Biochemist: How does an antibody grip a surface where greasy side chains lie beside acidic ones that are costly to strip of water? That is the problem at this site on a SnoaL-like domain-containing protein from Bacteroidota.

The target sequence is: METMNLPEVVSELVKAQNRHDSIVYANCFAETAVVVDEGQTYNGRTEIERWIKNANENYKIIMKPVRYTETGLTGVLSAEVSGSFDGSPLVLHYHLVFIDGFIQSLKVSI

The starting antibody Fv is: VH: EVTLKESGPALVKPTQTLTLTCTFSGFSLSDIDFQAGWIRQPPGKALEWLANIDVDDNKDYNPSLKNRLTISKDTSKNQVVLTMTNMDPVDTATYYCARALYGLLIVWGQGTMVTVSS VL: DIQMTQSPSSLSASVGDRVTITCLASEDIDRYLAWYQQKPGKAPKLLIYAAEYLFSGVPSRFSGSGSGTDYTLTISSLQPEDFATYYCQQVYTVPYTFGGGTKVEIK

Backbone model:
Amino acid sequence: METMNLPEVVSELVKAQNRHDSIVYANCFAETAVVVDEGQTYNGRTEIERWIKNANENYKIIMKPVRYTETGLTGVLSAEVSGSFDGSPLVLHYHLVFIDGFIQSLKVSI
Amino acid sequence: EVTLKESGPALVKPTQTLTLTCTFSGFSLSDIDFQAGWIRQPPGKALEWLANIDVDDNKDYNPSLKNRLTISKDTSKNQVVLTMTNMDPVDTATYYCARALYGLLIVWGQGTMVTVSS
Amino acid sequence: DIQMTQSPSSLSASVGDRVTITCLASEDIDRYLAWYQQKPGKAPKLLIYAAEYLFSGVPSRFSGSGSGTDYTLTISSLQPEDFATYYCQQVYTVPYTFGGGTKVEIK
Repeated sequence: METMNLPEVVSELVKAQNRHDSIVYANCFAETAVVVDEGQTYNGRTEIERWIKNANENYKIIMKPVRYTETGLTGVLSAEVSGSFDGSPLVLHYHLVFIDGFIQSLKVSI
Repeated sequence: EVTLKESGPALVKPTQTLTLTCTFSGFSLSDIDFQAGWIRQPPGKALEWLANIDVDDNKDYNPSLKNRLTISKDTSKNQVVLTMTNMDPVDTATYYCARALYGLLIVWGQGTMVTVSS
Repeated sequence: DIQMTQSPSSLSASVGDRVTITCLASEDIDRYLAWYQQKPGKAPKLLIYAAEYLFSGVPSRFSGSGSGTDYTLTISSLQPEDFATYYCQQVYTVPYTFGGGTKVEIK
């Protein structure tokens, strides 16, 4: 079994997601970070924390990394996302921009 | 299990306004990932996307029909509503509502046939 | 608007045949492509999303591929329940246009 090599902050993000730890999840982001998910924009750690807390409370999301590619200060994490939602599991792509070891932006797409 | 049911008139006269309602069962329109759309299909023809709405009331419309379409939701009734003004015989079609997830139409209603004729 | 051109518009096939349907986008849609199956008198059902991934509950004989403007749906061994009309849809930009459909008929 080959272990996927993720940047430290991406590995911590996945662990926080799977523990449903919204505070640790949000701390993976820069203070000015932006998340775009399903056409909604969340600005800053406080909005990001609230967003992921609500998602975890509603759906018990589990994230299984499938592939990670990186170019410069950007990365794309492909993950199988499962939870108590119709259409689970679904492969989603996490488009990341990094700054100083933090996530500056995240866009979630199919 | 999530199910959707379209309701509205089967016959509309030209120039009248069509109002269609989609009732959700097994899913709340207040859910953080709520998104729904409307699609139509003229008899024997291809599907045409009409509009989407999400939990935060963000809306997208087909630009070719934007001045004729209004999409809204009533969370207390668990319903999505489509209004289409100035109906014409070319608008004769089966109208579907669907639940969307990341733009994908993952659950569809059975559809309702709307005929536009004088 | 991004035009989606499906080919063929119809085809006849026998149970067990491999069937290939193509969908051509007028612009690069970056794999934001879905495939739907529709049987007469019924609503469509989602089969494939993001060009290549099977939606939950879809049999593994269905597969999708492609990138840029050129996309393909393949049924590896056609079954009696697969006789239907198939539609592609781009979900890249508004309006989210569908292809014209491909009717798969029994030979």

Structural biologist: All the structures and binding effects we discuss are computed predictions, not experimental measurements. H: and L: mark the binder's heavy and light chains, and target residues have no prefix. Numbering runs sequentially along each chain.

Biochemist: Each round is compared with the best design so far, the reference. Does L:Y32H improve binding to the target?

Structural biologist: No, it's predicted to be roughly neutral. This CDR-L1 tyrosine hydrogen-bonds to S109 and rests against both S109 and I110. Histidine only grazes I110, so those contacts seem dispensable.

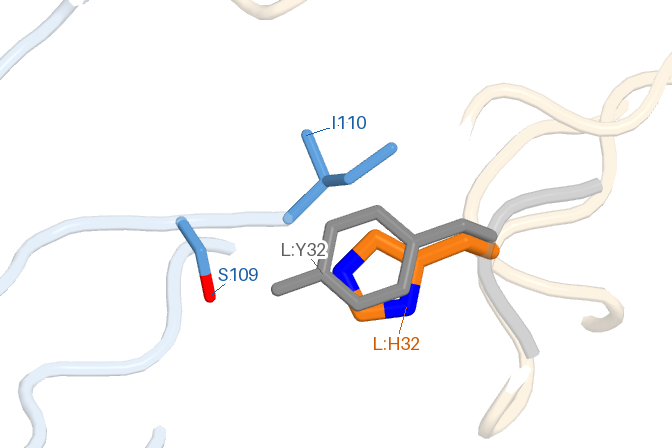
L:Y32H beside S109 and I110, with the old side chain gray, the new one orange and target residues blue. Dashes in these pictures mark polar contacts in a single prediction; the text goes by what most predictions agree on, which may be fewer bonds.

Biochemist: Would the H:I106W variant bind less well than the reference?

Structural biologist: Yes, far less well in the prediction. The CDR-H3 isoleucine sits against D86 in a target loop. The variant cannot be placed reliably, so crowding by the large indole is only a guess.

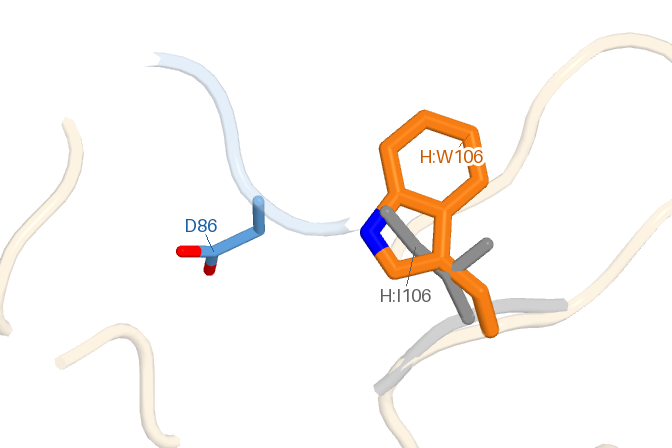
H:I106W near D86, laid onto the reference pose.

Biochemist: Is L:Y49L favourable or unfavourable for binding?

Structural biologist: Strongly unfavourable, as modelled. This framework tyrosine contacts L90 and V91 and hydrogen-bonds to the V91 backbone. Leucine lacks both ring and hydroxyl, which may explain the loss, though no dependable complex emerges to show it.

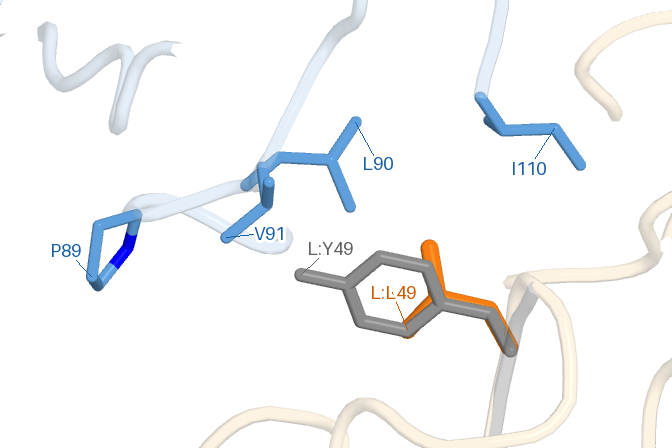
L:Y49L superimposed on the reference pose, with P89, L90, V91 and I110.

Biochemist: If the binder carried H:D56K/H:Y102F, would binding get stronger?

Structural biologist: No, predicted binding stays about the same. In CDR-H2, lysine lies against Q40 as aspartate does. In CDR-H3, phenylalanine gives up tyrosine's hydrogen bond to D37 and its packing with D37 and L90. It keeps E38, L92, V108 and I110, adds S109, and hydrogen-bonds to E38 through backbone. The hydroxyl may be expendable, although the two changes could offset each other.

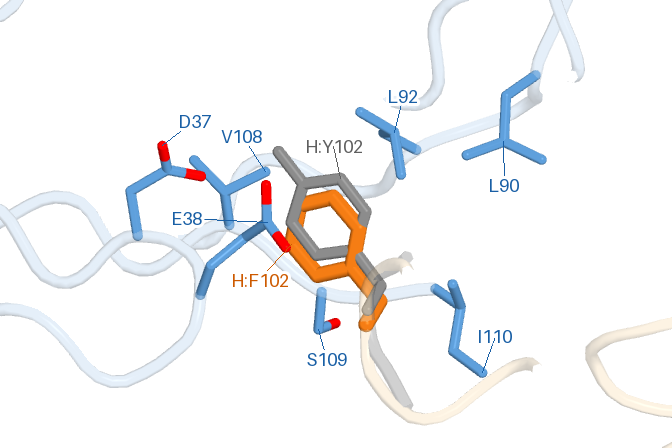
H:Y102F among D37, E38, L90, L92, V108, S109 and I110.

Biochemist: If H:D56S were made, would binding suffer?

Structural biologist: No, it's predicted to improve. Aspartate merely leans on Q40, whereas serine hydrogen-bonds to it. An uncharged polar group plausibly suits that glutamine's amide better. This variant becomes the reference.

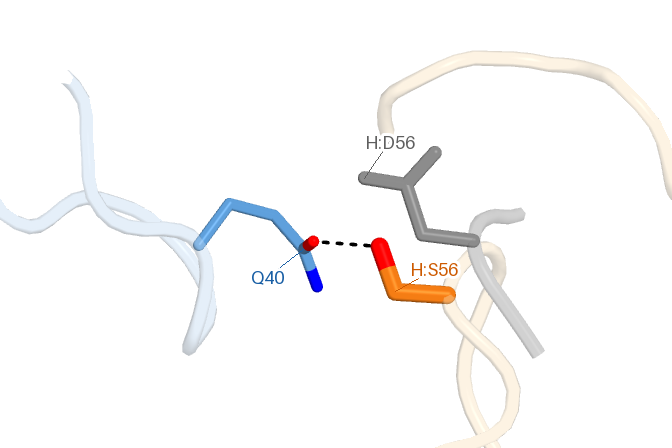
H:D56S next to Q40.

Biochemist: Does L:Y49V improve binding?

Structural biologist: No, it makes computed binding much worse. Valine keeps the L90 contact and touches I110, but the hydrogen bond to the V91 backbone disappears. A small hydrophobe apparently cannot replace tyrosine along this strand.

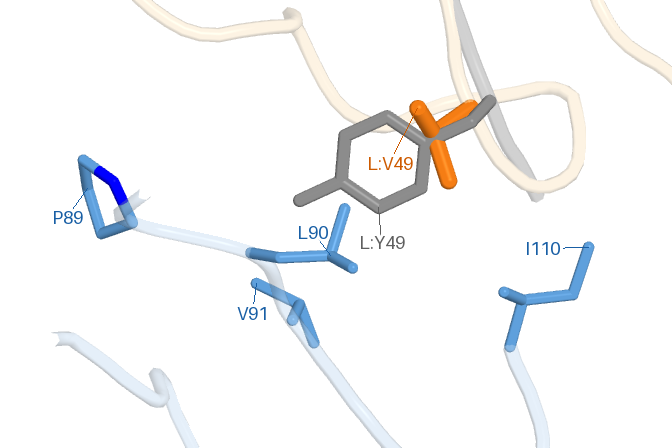
L:Y49V with P89, L90, V91 and I110.

Biochemist: Would the L:Y53S variant bind less well than the reference?

Structural biologist: No, it's expected to bind about as well. The CDR-L2 tyrosine lies against V91, while serine makes no lasting contact, so that ring seems to contribute little.

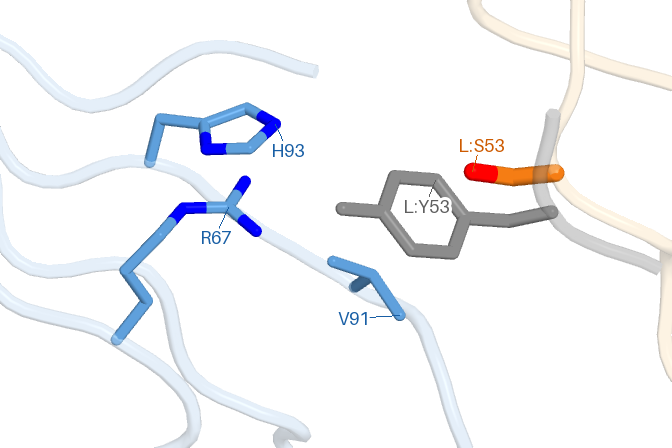
L:Y53S near R67, V91 and H93.

Biochemist: Tell me whether H:I106N/L:F55Q is favourable or unfavourable.

Structural biologist: Very unfavourable, by prediction. In the reference, H:I106 meets D86, and L:F55 in CDR-L2 meets G87. Two polar amides may cover that loop poorly, but the variant has no trustworthy pose, and neither change can be blamed alone.

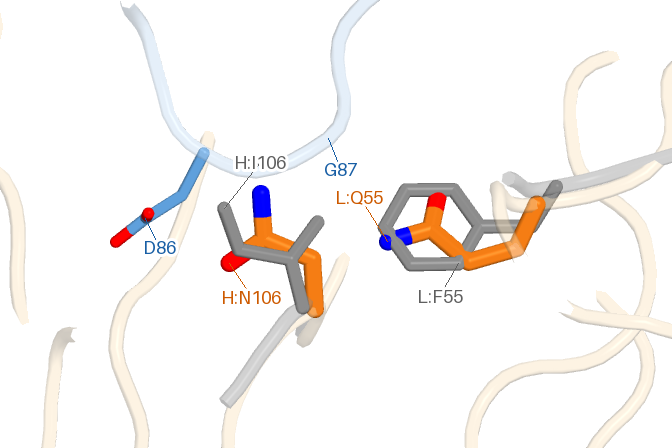
H:I106N/L:F55Q overlaid on the reference pose beside D86 and G87.

Biochemist: If the binder carried H:Y102T, would binding get stronger?

Structural biologist: No, modelled binding would weaken sharply instead. Tyrosine hydrogen-bonds to D37 and spans E38, L90, L92, V108 and I110. The variant's placement is uncertain, but threonine is probably too short to fill a space that phenylalanine can largely occupy.

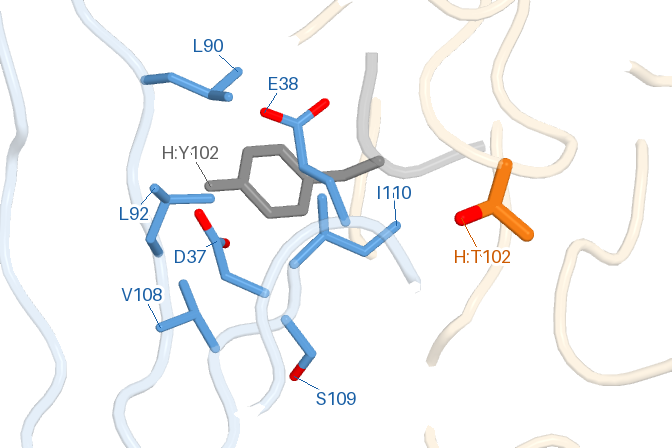
H:Y102T laid onto the reference pose among D37, E38, L90, L92, V108, S109 and I110.

Biochemist: If L:Y49W were made, would binding suffer?

Structural biologist: Yes, it's predicted to suffer badly. No reliable arrangement replaces tyrosine's contacts with L90 and the V91 backbone. Being aromatic seems insufficient here, perhaps because tryptophan is wider and holds its hydrogen-bond donor elsewhere.

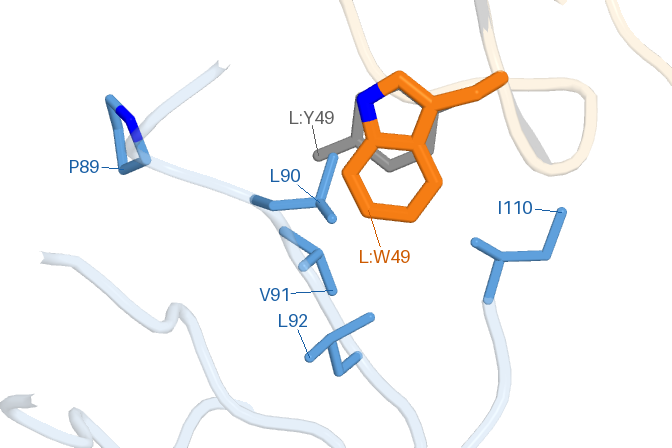
L:Y49W superimposed on the reference pose, with P89, L90, V91, L92 and I110.

Biochemist: Does H:S56N improve binding?

Structural biologist: No, the computed effect is roughly neutral. Asparagine preserves the hydrogen bond to Q40 and adds some packing there, consistent with either uncharged polar partner serving. The reference keeps serine.

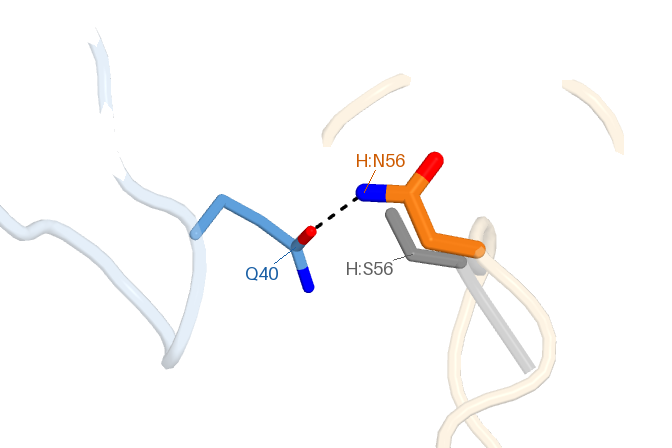
H:S56N next to Q40.

Biochemist: Would the L:Y32N variant bind less well?

Structural biologist: No, about as well, according to the prediction. Tyrosine's contacts with S109 and I110 go, and asparagine forms nothing persistent in their place. As with histidine, the S109 hydrogen bond looks optional.

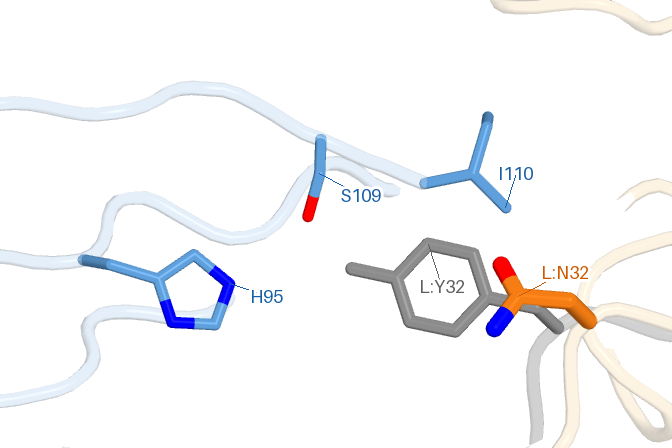
L:Y32N near H95, S109 and I110.

Biochemist: Is H:I32M/L:V91I favourable or unfavourable?

Structural biologist: Strongly favourable, as modelled. In CDR-H1, isoleucine only brushes Y42, W51, N58 and Y59, while the longer, flexible methionine settles against the helical residues N54, A55 and Y59. In CDR-L3, isoleucine's extra carbon turns valine's glancing touch on I110 into proper packing, although L:Y32 stops packing against S109. A closer fit at either spot could explain the gain. Both changes enter the reference.

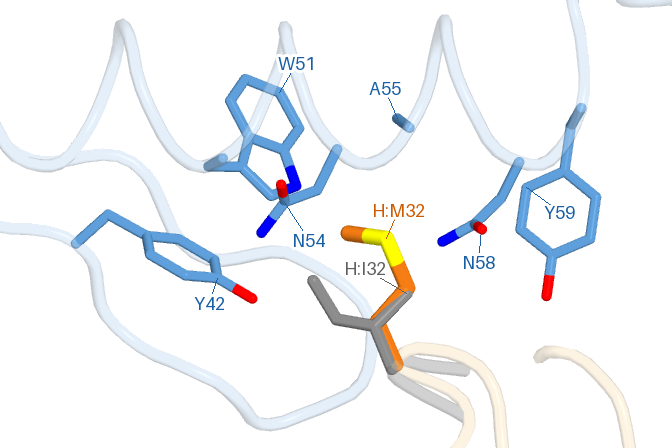
H:I32M with Y42, W51, N54, A55, N58 and Y59.

Biochemist: If the binder carried H:I106T/L:Y49F, would binding get stronger?

Structural biologist: No, it's expected to weaken greatly. Threonine puts a smaller, more polar group at the position facing D86, and phenylalanine removes the hydroxyl available to the V91 backbone. With two changes and no credible pose, I can't pin the loss on that hydroxyl.

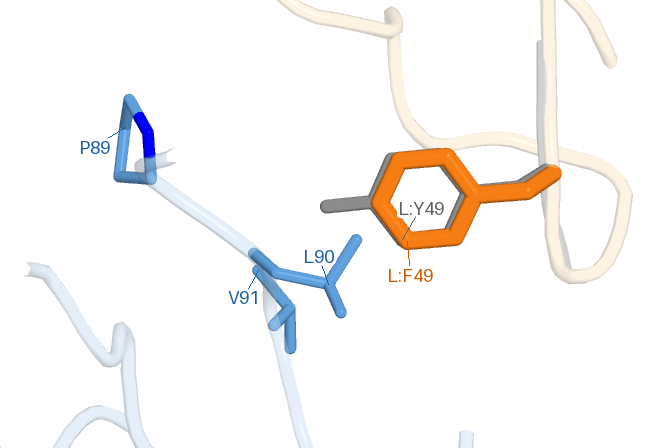
L:Y49F overlaid on the reference pose beside P89, L90 and V91.

Biochemist: If H:D33S were made, would binding suffer?

Structural biologist: No, predicted binding would actually improve. This CDR-H1 aspartate presses against Y59 and E38, bringing two negative charges together. Serine hardly reaches either residue, so relief of repulsion probably outweighs the lost contact. The reference takes this change.

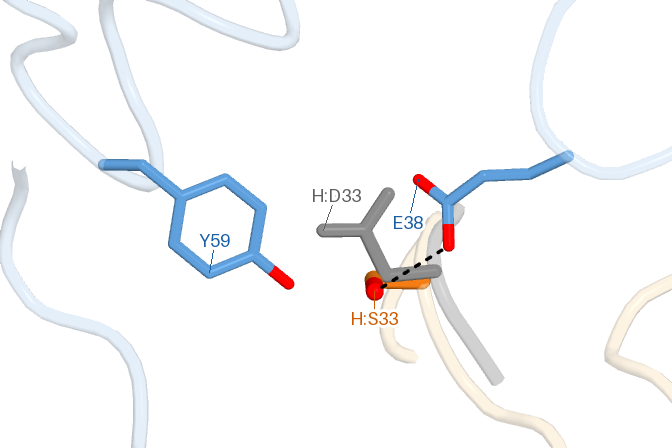
H:D33S beside E38 and Y59.

Biochemist: Does H:F27Y improve binding?

Structural biologist: No, it's computed to be roughly neutral. Either ring at this CDR-H1 position just skims Y59, and the added hydroxyl finds no partner on the target.

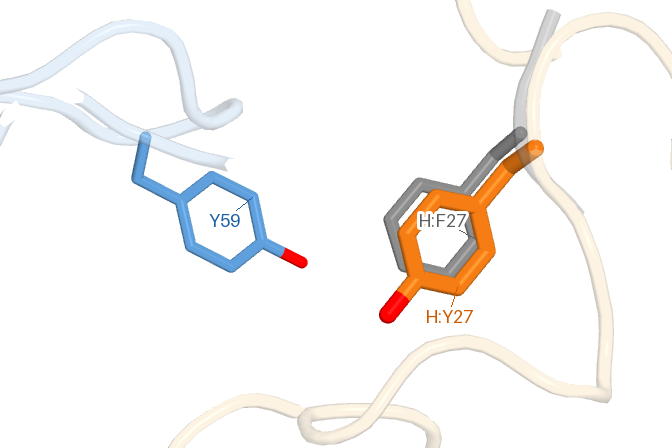
H:F27Y near Y59.

Biochemist: Would the H:S33L variant bind less well than the reference?

Structural biologist: No, it's predicted to bind about as well. Where serine grazes E38 and Y59, leucine nestles against Y59 and F85. H:D31 also gains packing with Y59 and H:Y102 a backbone hydrogen bond to E38, while L:S56 loses its packing with G87. The extra contacts bring no clear gain, which suggests that removing the charge is what counts. Serine stays.

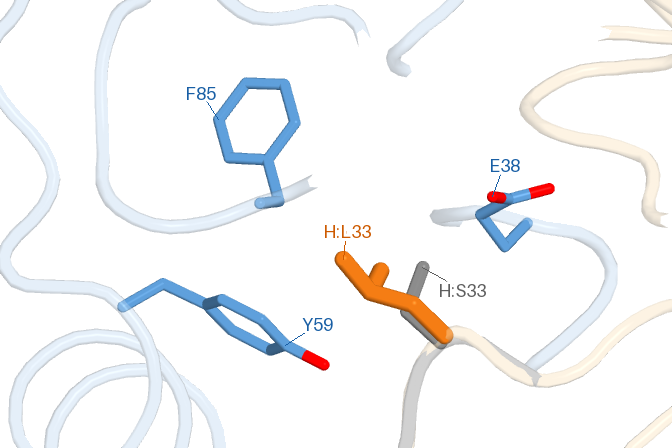
H:S33L with E38, Y59 and F85.

Biochemist: Is H:I106K/L:Y49M favourable or unfavourable?

Structural biologist: Very unfavourable in the prediction. Lysine replaces the isoleucine against D86, and methionine cannot reproduce tyrosine's ring against L90 or its bond to the V91 backbone. The pose is too uncertain to tell whether lysine pairs with D86, and the two effects can't be separated.

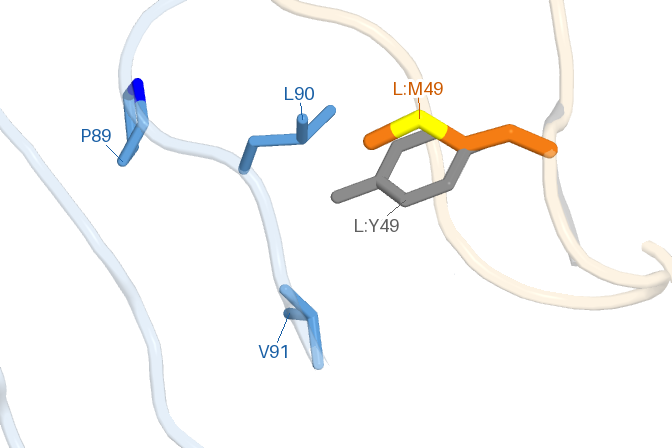
L:Y49M laid onto the reference pose beside P89, L90 and V91.

Biochemist: Which design comes out best overall?

Structural biologist: The one carrying H:I32M/H:D33S/H:D56S/L:V91I, which is predicted to bind far better than the start and has a confidently modelled interface.

Its sequence is: VH: EVTLKESGPALVKPTQTLTLTCTFSGFSLSDMSFQAGWIRQPPGKALEWLANIDVSDNKDYNPSLKNRLTISKDTSKNQVVLTMTNMDPVDTATYYCARALYGLLIVWGQGTMVTVSS VL: DIQMTQSPSSLSASVGDRVTITCLASEDIDRYLAWYQQKPGKAPKLLIYAAEYLFSGVPSRFSGSGSGTDYTLTISSLQPEDFATYYCQQIYTVPYTFGGGTKVEIK

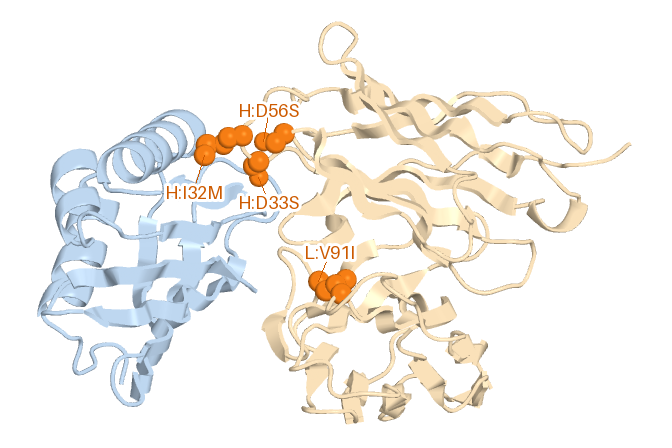
The whole final complex, with the target pale blue, the binder pale orange and side chains that differ from the start as orange spheres.

Biochemist: So what does this target want from a binder?

Structural biologist: The predictions favour an aromatic ring at H:102, over L92, V108 and I110, and tyrosine at L:49, against L90 and the V91 backbone. They also favour keeping H:I106 beside D86, though only tryptophan is examined there on its own. Around that core, they prefer an uncharged hydrogen-bond partner for Q40 at H:56 and an uncharged residue near E38 at H:33. Methionine at H:32 against the helix and isoleucine at L:91 against I110 are favoured as a pair, while L:32, L:53 and H:27 tolerate the changes tried.

They argue against an acid beside E38, a short side chain at H:102, great bulk at H:106, and swapping L:Y49 for an aliphatic residue or tryptophan.